Designing an antibody against a bacterial DUF1858 domain

The target is a small bacterial protein containing a DUF1858 domain, and the sequence used here may be just that domain. The site is a surface of short helices and loops that mixes charged side chains with nonpolar patches.

Target sequence: MDGPIDKDMIIGEVIGKYPSTEPVFKKHFGKGCFTCPGSNNEDIAFGAMMHNADVEAVVRELNEAVNRKKTRG

The binder is an antibody Fv, with heavy and light variable domains: VH: QVQLQETGGGLVQPGASMKLSCKASGFTDTRGAVYWVRQRPGQGLEWVAWILRSIGDTDYNDKVKGRATITRDTSSNTAYLQMSSLTSEDTAVYYCARKENGNEYWGQGTTVTVSS VL: DIVLTQTPLTLPVSPGQRATISCRASQSIAALSITFLQWYQQKPGQPPKLLVYWLSNLESGVPARFSGSGSGTDFTLTIHPVEPEDFATYFCQQTYGDQWTFGGGTKLEIK

Here is the predicted structure of the unmutated complex.
């Protein structure tokens, strides 16, 4: 439920640091938005707004993906 | 005018501890991570530590894990790197780096010398 | 850890020529069509300067004579034409996962 990711974090930095979040970003934001310079400066809240996604659900799912990876070590 | 300044370097004895500071001036973007990178004399670059937010999401180079702590104080716009059990392998220039609105900025570095 | 192997260690070129610097990663460093590979320039006594982020994106203010490219685990920084201010050491970096690493560096020298 709680985790290291919040809505004000930069999308590309989160993807790079936590590759296990890839399916969650793909689900909510689609494939193409991650290859542009925007991912270097756009936060998760902005991405959720642009894709009409529930930011709280996105953040929760991102943290769930990270927490599963952390428990494996 | 965005500026990062590292302080806290100097001559230390083996086995001692150090605390380095990275003070940010002119930064308005709080979203980017703060990183520490070091460079041994005549050598290449080595990532040391990373902190994403003041709430404590951190990672460390495995070489320093267990004896390094990176922290970030948003009220003073300063990040810190503490390291203990220093050896000659830790002698280096220590740089901090951070983004401001998608652009990456580096300090000029602070030199730590661990004498034998 | 992901090892980045840079070649050559030293690259002599004349101003006006093309310089090609290689970086090979020991495993994939990509997710969501982003390749987490950077190029830095460093001159003596100065901090590193970011030139290229995520394979091929130029940092703001970096001249167009610099370009990054690659596929799979093989990456290239190209400088064309080389200018006198470009003689420096170049490092590749990867920021994939929890252990960030740099290549060993390539020193671009005047021929």
């Amino acid at each position: 439920m709680d985790g290291p990711i919040d809505k004000d974090m930069i999308i590309g930095e989160v993807i790079g640091k936590y590759p296990s979040t890839e399916p969650v970003f793909k689900k909510h934001f689609g494939k193409g938005c991650f290859t542009c310079p925007g991912s270097n400066n756009e936060d998760i809240a902005f991405g959720a707004m642009m894709h009409n996604a529930d930011v709280e659900a996105v953040v929760r799912e991102l943290n769930e993906a990270v927490n599963r990876k952390k428990t494996r070590g | 005018q965005v500026q990062l300044q590292e302080t806290g370097g100097g001559l230390v004895q083996p086995g001692a501890s150090m605390k380095l500071s990275c003070k940010a001036s002119g930064f308005t973007d709080t979203r980017g991570a703060v990183y520490w990178v070091r460079q041994r004399p005549g050598q290449g670059l080595e990532w040391v530590a990373w902190i994403l937010r003041s709430i404590g999401d951190t990672d460390y180079n495995d070489k320093v894990k267990g004896r390094a702590t990176i922290t970030r104080d948003t009220s003073s716009n300063t990040a810190y790197l503490q390291m203990s059990s220093l050896t000659s392998e830790d002698t280096a220039v220590y740089y901090c780096a951070r983004k401001e609105n998608g652009n990456e900025y580096w300090g000029q570095g602070t030199t730590v010398t661990v004498s034998s | 850890d992901i090892v980045l192997t840079q070649t050559p260690l030293t690259l002599p070129v004349s101003p006006g020529q093309r310089a090609t610097i290689s970086c090979r990663a020991s495993q994939s460093i990509a997710a969501l069509s982003i390749t987490f590979l950077q190029w830095y320039q460093q001159k003596p006594g100065q901090p590193p300067k970011l030139l290229v982020y995520w394979l091929s994106n130029l940092e703001s203010g970096v001249p167009a004579r610099f370009s990054g490219s690659g596929s799979g685990t093989d990456f290239t920084l190209t400088i064309h034409p080389v200018e006198p201010e470009d003689f420096a050491t170049y490092f590749c970096q990867q920021t994939y996962g929890d252990q960030w690493t740099f290549g060993g560096g390539t020193k671009l020298e005047i021929k």

Residues are numbered sequentially along each chain, not by an antibody scheme, and binder residues are marked heavy or light. All the structures and binding outcomes here come from computation, and none has been measured.

What happens when light Leu32 changes to His? This leucine in CDR-L1, the first light-chain binding loop, rests against the target's Ile15, Glu22, Phe25, Lys26 and Phe34.

Result: Predicted binding is much weaker than for the starting design, and the model cannot place the binder reliably. A flat, polar ring is probably a poor match for this largely greasy patch.

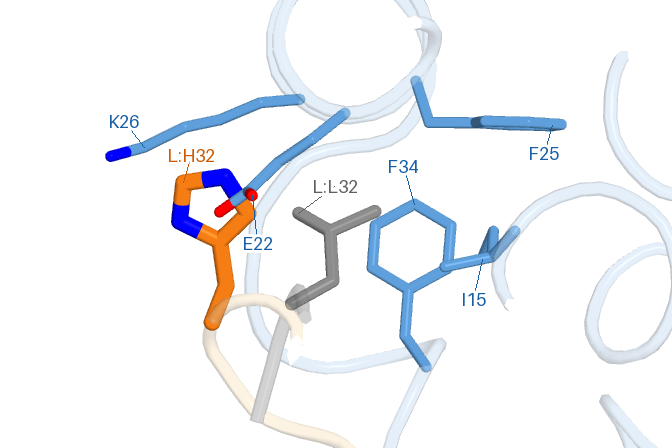
Light Leu32 to His, overlaid on the earlier pose near Ile15, Phe25 and Phe34, with the old side chain gray, the new one orange and target residues blue, as in all the close-ups. Only one of the repeated predictions is pictured each time, with dashes for its possible hydrogen bonds; the description keeps to bonds found in a majority of the models.

Next door, what about light Ser33 to Arg? The serine only grazes the target's Lys31 and Thr35.

Result: The replacement is predicted to be neutral, and the starting design stays. Arginine grazes the same residues, suggesting an exposed position with room to spare.

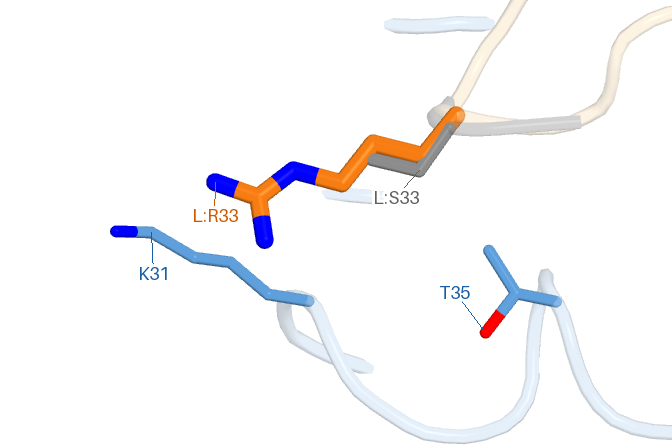
Light Ser33 to Arg beside the target's Lys31 and Thr35.

How does a design with heavy Gly56 to Leu, heavy Asn101 to Arg and light Ser33 to Gly fare? Gly56 in CDR-H2 has no steady contact, Asn101 in CDR-H3 brushes the target's Asn41, and Ser33 skims Lys31 and Thr35.

Result: Predicted affinity is higher, and this becomes the best design so far. Neither Leu56 nor Arg101 holds a steady contact, and Gly33 just brushes the target's Phe34, but the pose shifts. Heavy Arg31 gives up the target's Ile10 and Asn41 and gains salt bridges to Asp6 and Asp8, while light Ile34 meets the target's Asn40. The new seating may explain the gain, though no single replacement can be credited.

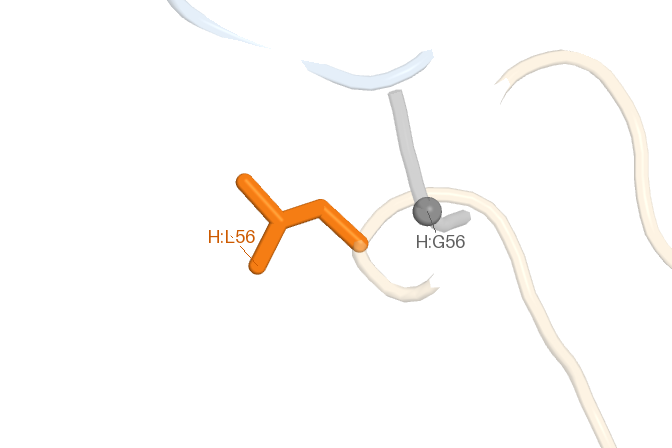
Heavy Gly56 to Leu, with the old binder overlaid on the new pose and no target residue close enough to draw.

What does light Gly97 to Tyr do? This CDR-L3 glycine forms a backbone-to-backbone hydrogen bond with the target's Gly16.

Result: It is expected to hurt badly, and no dependable pose emerges. The two backbones likely sit too close to admit a side chain, or the loop needs a bend that glycine makes easily.

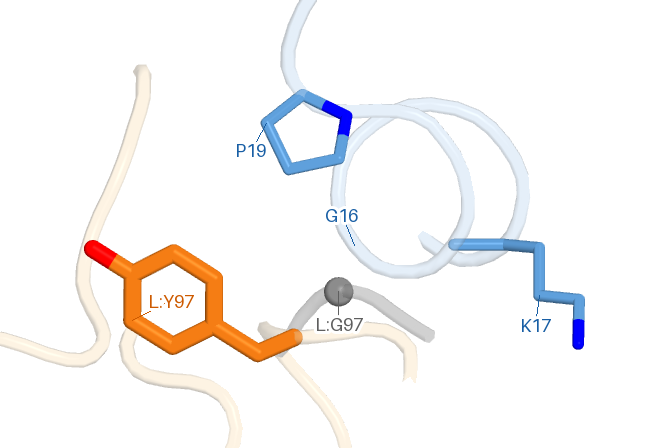
Light Gly97 to Tyr, overlaid on the earlier pose near the target's Gly16, Lys17 and Pro19.

What if heavy Arg31 to Gln is combined with light Tyr96 to Asp and light Gly97 to Glu? Arg31 in CDR-H1 pairs with the target's Asp6 and Asp8, Tyr96 lies against Pro19, and Gly97 bonds to Gly16.

Result: Predicted affinity is far lower, with the binder's position uncertain. The design removes a charge partner, an aromatic ring and the glycine together, so the blame cannot be divided.

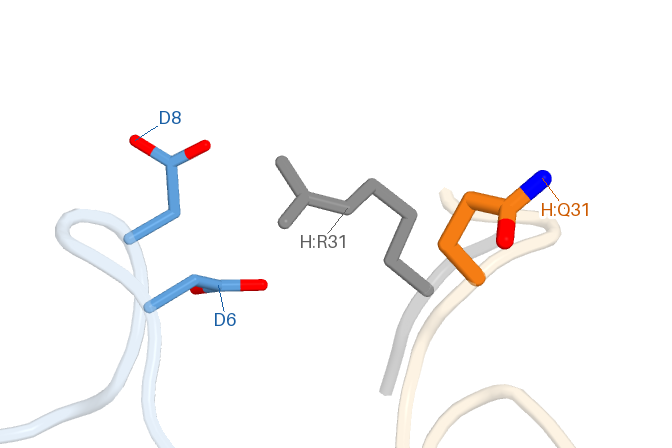
Heavy Arg31 to Gln, overlaid on the earlier pose near the target's Asp6 and Asp8.

How about light Ile34 to Gly? This CDR-L1 isoleucine leans on the target's Asn40.

Result: The replacement is predicted to be strongly deleterious, and the model finds no convincing complex. Removing the side chain may leave a gap and loosen the loop carrying light Leu32.

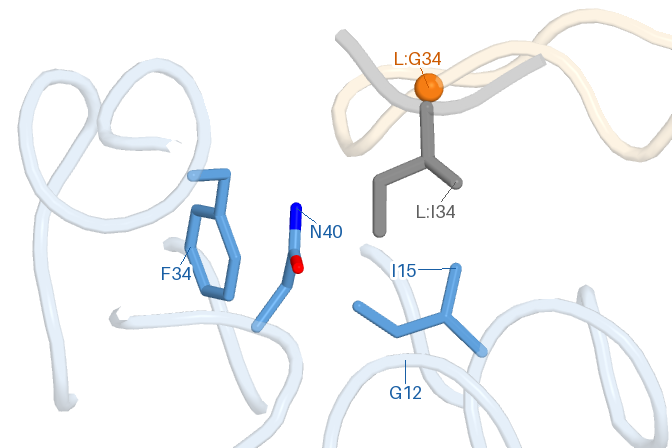
Light Ile34 to Gly, overlaid on the earlier pose near the target's Gly12, Ile15, Phe34 and Asn40.

What comes of light Tyr96 to His? The tyrosine's ring covers the target's Pro19.

Result: Predicted binding is much weaker. Histidine still lies against Pro19, so the contacts alone do not explain the drop. Aromatic rings pair well with proline, and the larger, less polar tyrosine may do it better.

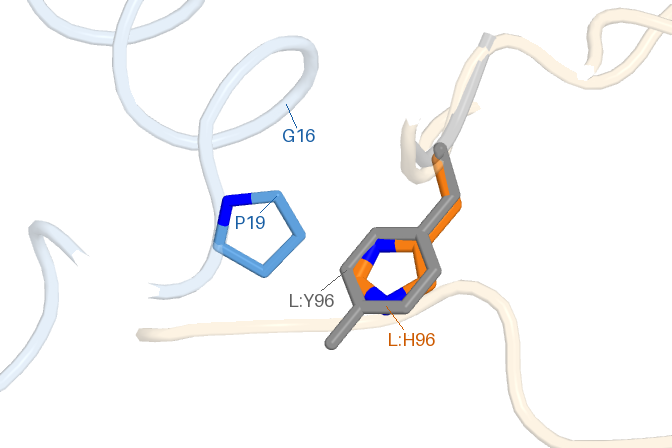
Light Tyr96 to His beside the target's Gly16 and Pro19.

What is the effect of heavy Arg31 to Ser, heavy Asp59 to Phe and light Tyr96 to Val? Arg31 bridges to the target's Asp6 and Asp8, Asp59 in CDR-H2 bridges to Lys17, and Tyr96 contacts Pro19.

Result: Together they are expected to hurt a great deal, and the pose becomes unreliable. Neither new heavy-chain residue can form a salt bridge, and valine has no ring, so any of the three could contribute.

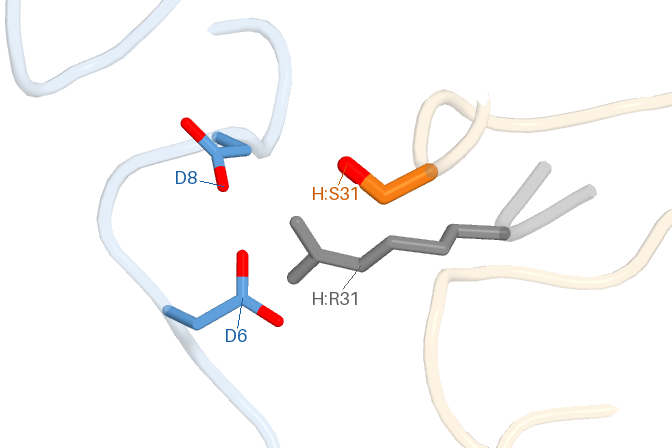
Heavy Arg31 to Ser with the target's Asp6 and Asp8.

How do light Leu32 to Tyr, Gly97 to Asp and Asp98 to Arg work together? Leu32 now touches the target's Ile15, Glu22 and Phe34, Gly97 bonds to Gly16, and Asp98 sits at the fringe of Lys17.

Result: Predicted affinity falls sharply, and the model does not settle on a placement. Crowding at positions 32 and 97 is plausible, as is repulsion between the new arginine and the target's lysine.

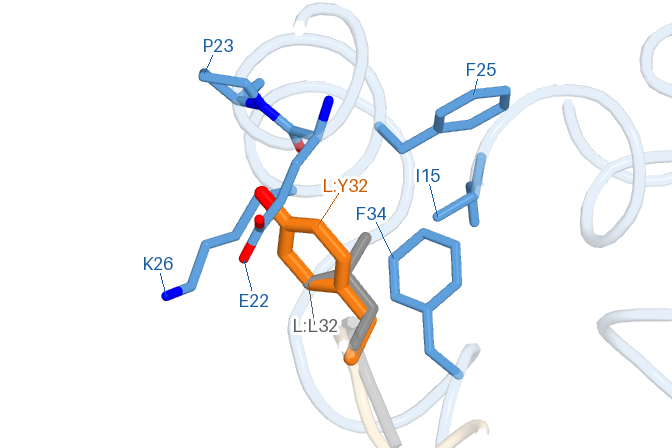
Light Leu32 to Tyr, overlaid on the earlier pose near the target's Ile15, Glu22, Phe25 and Phe34.

What happens with heavy Leu52 to Asn? This CDR-H2 leucine rests on the target's Met9.

Result: Predicted binding is stronger, making this the best design so far. Asn52 hydrogen bonds to the backbone of the target's Pro4, and heavy Leu56 now lies against that proline, while heavy Arg31 loses its close packing with Asp8. A small polar side chain seems to suit the exposed backbone and may let the loop settle closer.

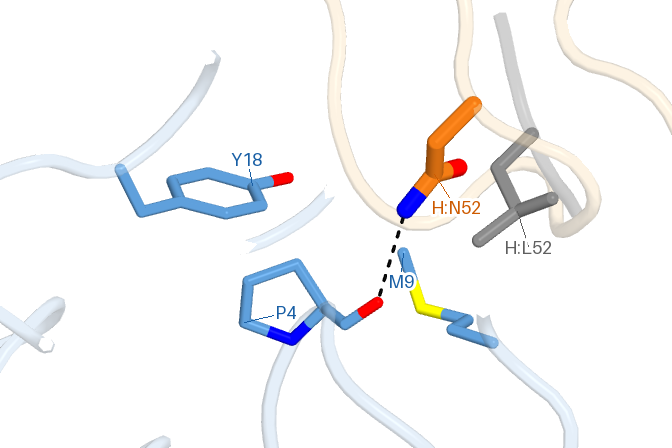
Heavy Leu52 to Asn near the target's Pro4, Met9 and Tyr18.

What about heavy Asp59 to Pro, Lys99 to Leu and Arg101 to Tyr? Asp59 forms a salt bridge with the target's Lys17, while in CDR-H3 Lys99 lightly touches Glu13 and Arg101 grazes Ile10.

Result: The combination is predicted to be highly deleterious and yields no trustworthy pose. Three charges disappear, and proline may distort the backbone, but these effects cannot be separated.

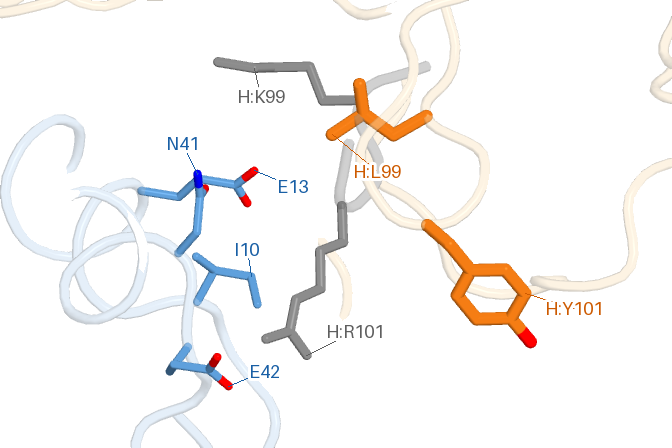
Heavy Lys99 to Leu and Arg101 to Tyr, overlaid on the earlier pose near the target's Ile10, Glu13, Asn41 and Glu42.

And heavy Lys99 to Ser alone? The lysine makes only slight contact with the target's Glu13.

Result: Predicted affinity is much lower. Serine also brushes Glu13, but contacts change elsewhere. Heavy Arg53 loses its salt bridge to the target's Asp6, heavy Leu56 leaves Pro4, and light Trp100 leaves Lys17, while heavy Ser54 and Ile55 pick up Asp6 and Pro4 respectively. The lysine's charge near Glu13, a salt bridge in the starting design, may help hold the binder in register.

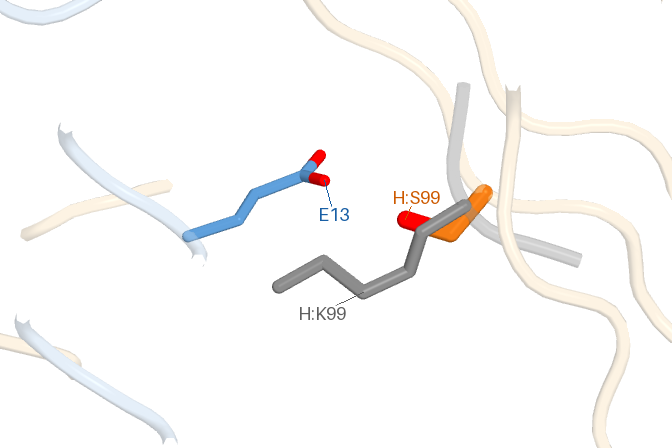
Heavy Lys99 to Ser beside the target's Glu13.

What does light Ala31 to Ser do? This CDR-L1 alanine sits at the edge of the target's Ile15 and Glu22.

Result: The replacement is predicted to be beneficial, and the best design so far now carries it. Serine makes the same faint contacts, which leave the gain unexplained. A hydroxyl may simply suit this partly polar rim.

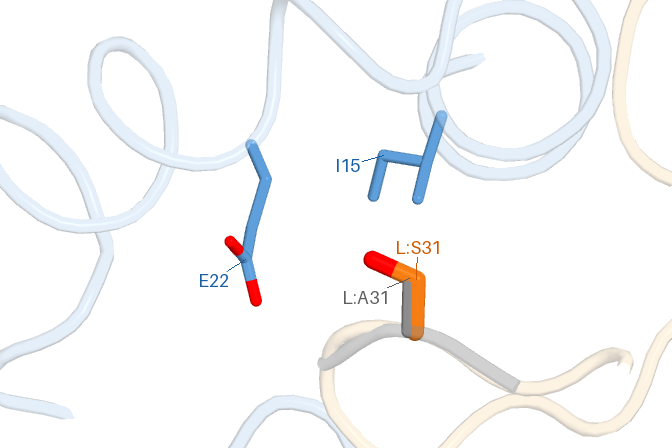
Light Ala31 to Ser near the target's Ile15 and Glu22.

How does light Leu32 to Asp fare? The leucine nestles among the target's Ile15, Glu22, Phe25 and Lys26.

Result: Predicted binding is far weaker, with no well-defined complex. Although Lys26 is nearby, aspartate would press a negative charge against nonpolar residues and Glu22, which is probably costly.

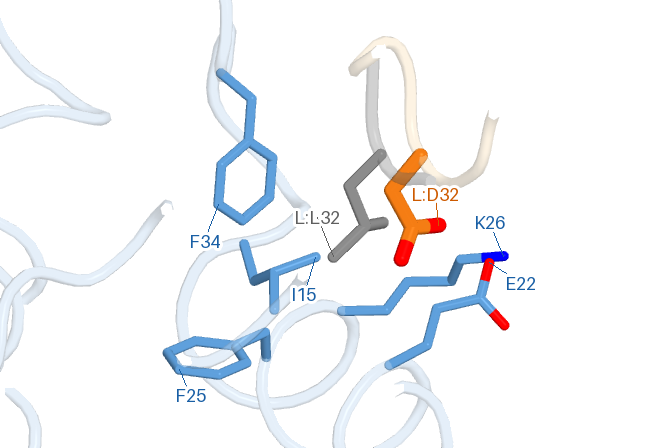
Light Leu32 to Asp, overlaid on the earlier pose near the target's Ile15, Glu22, Phe25 and Lys26.

What if heavy Asn52 to Lys, heavy Leu56 to Ile and light Leu32 to Ile come together? Asn52 bonds to the target's Pro4 backbone, Leu56 contacts Gly3 and Pro4, and Leu32 occupies the patch around Ile15 and Phe25.

Result: This design is expected to hurt binding severely, and its docking is uncertain. Lysine may be too long for position 52, and isoleucine branches closer to the backbone than leucine, but no one cause is isolated.

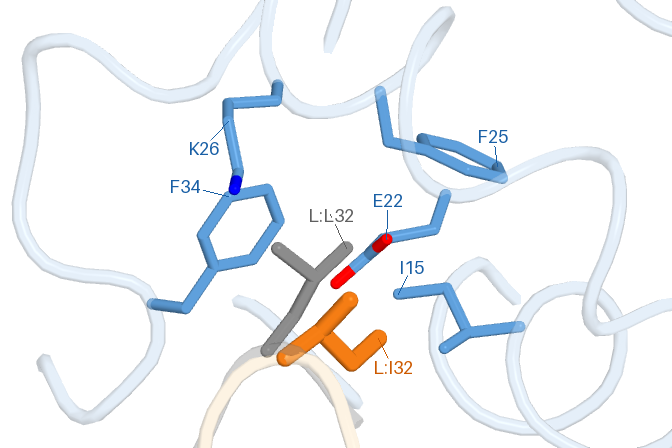
Light Leu32 to Ile, overlaid on the earlier pose near the target's Ile15, Glu22, Phe25 and Lys26.

What follows from light Phe36 to Asn, Tyr96 to Met and Gly97 to Ala? Phe36 in CDR-L1 covers the target's Ile15 and Gly16, Tyr96 meets Pro19, and the Gly97 backbone bonds to Gly16 and Lys17.

Result: Predicted affinity is far lower, and the binder has no clear placement. Losing two rings while adding a methyl group at a close approach likely spoils the fit along this helix.

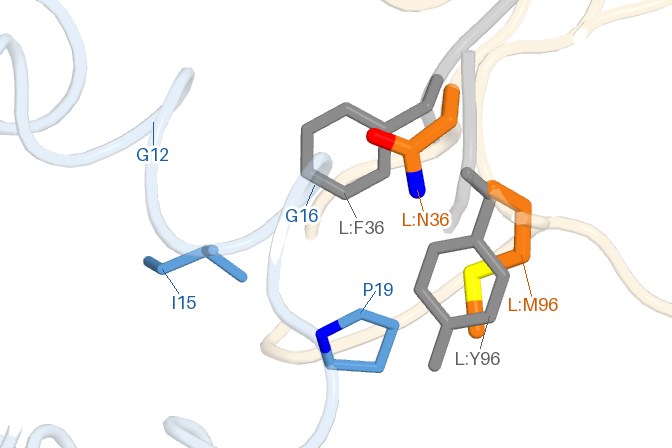
Light Phe36 to Asn and Tyr96 to Met, overlaid on the earlier pose near the target's Ile15, Gly16 and Pro19.

What about light Leu32 to Val? Again, the leucine touches the target's Ile15, Glu22, Phe25 and Lys26.

Result: Predicted binding is weaker, though the drop is smaller than with histidine or aspartate. Valine keeps Ile15 and Glu22 and touches Phe34, but misses Phe25 and Lys26. It seems to have suitable chemistry and too little reach.

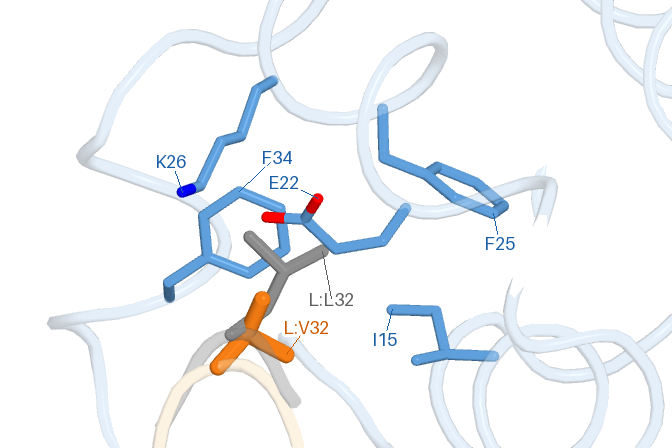
Light Leu32 to Val among the target's Ile15, Glu22, Phe25, Lys26 and Phe34.

How do heavy Asn52 to Gly, Ser54 to Asn and Leu56 to Gly play out? Asn52 and Ser54 both hydrogen bond to the target's Pro4 backbone, and Leu56 lies against Gly3 and Pro4.

Result: Predicted affinity is about the same, and the replacements are not kept. Neither glycine holds a steady contact, but Asn54 both bonds to and rests against Pro4, and light Ile34 gains the target's Phe34. These contacts may offset the losses, suggesting that CDR-H2 has more than one way to hold this loop.

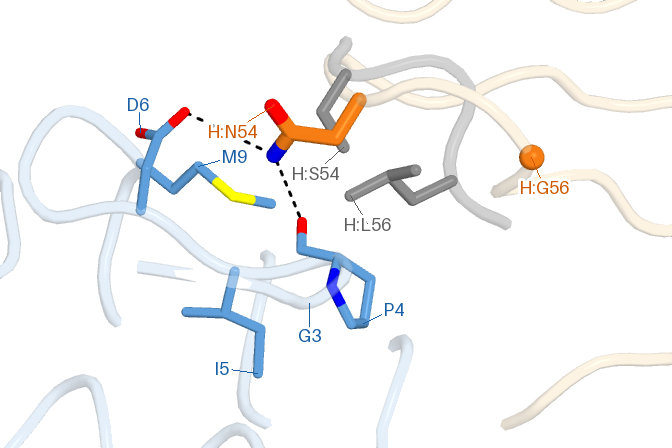
Heavy Ser54 to Asn and Leu56 to Gly near the target's Gly3, Pro4, Asp6 and Met9.

The best design overall carries heavy Leu52 to Asn, Gly56 to Leu and Asn101 to Arg, with light Ala31 to Ser and Ser33 to Gly. Its predicted binding is much stronger than at the start, and its interface is modelled with confidence.

Final sequence: VH: QVQLQETGGGLVQPGASMKLSCKASGFTDTRGAVYWVRQRPGQGLEWVAWINRSILDTDYNDKVKGRATITRDTSSNTAYLQMSSLTSEDTAVYYCARKERGNEYWGQGTTVTVSS VL: DIVLTQTPLTLPVSPGQRATISCRASQSIASLGITFLQWYQQKPGQPPKLLVYWLSNLESGVPARFSGSGSGTDFTLTIHPVEPEDFATYFCQQTYGDQWTFGGGTKLEIK

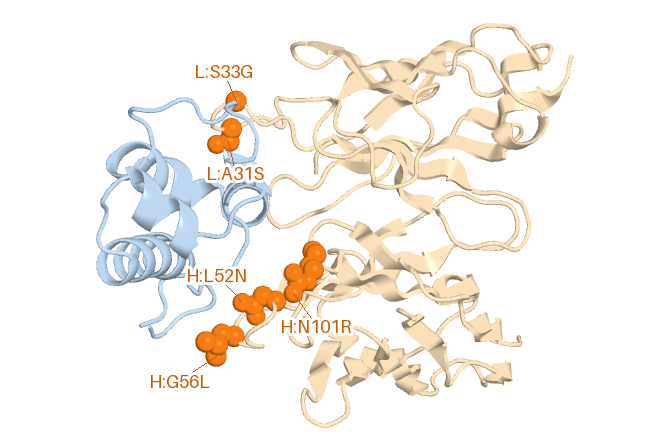
The whole final complex, with the target pale blue, the binder pale orange and side chains that differ from the start as orange spheres.

So what does this target want? On the light chain, the predictions favor a close, mostly nonpolar fit: Leu32 reaching the target's Ile15 and Phe25, Ile34 against Asn40, Tyr96 over Pro19, and Gly97 backbone to backbone with Gly16. Light Phe36 also covers the target's Ile15 and Gly16, though it is never changed alone.

On the heavy chain, they favor Lys99 near the target's Glu13 and a small polar residue, such as Asn52 or Asn54, bonding to the Pro4 backbone. The final model also pairs heavy Arg31, Arg53, Asp57 and Asp59 with the target's Asp8, Asp6, Lys70 and Lys17 respectively, although none of these salt bridges is tested separately.

The predictions argue against polar or shorter residues at light 32, stripping the side chain from light 34, replacing the tyrosine at light 96, adding bulk at light 97 and removing the lysine at heavy 99. They leave more freedom at the rim, where light 33 tolerates very different residues and light 31 prefers serine to alanine.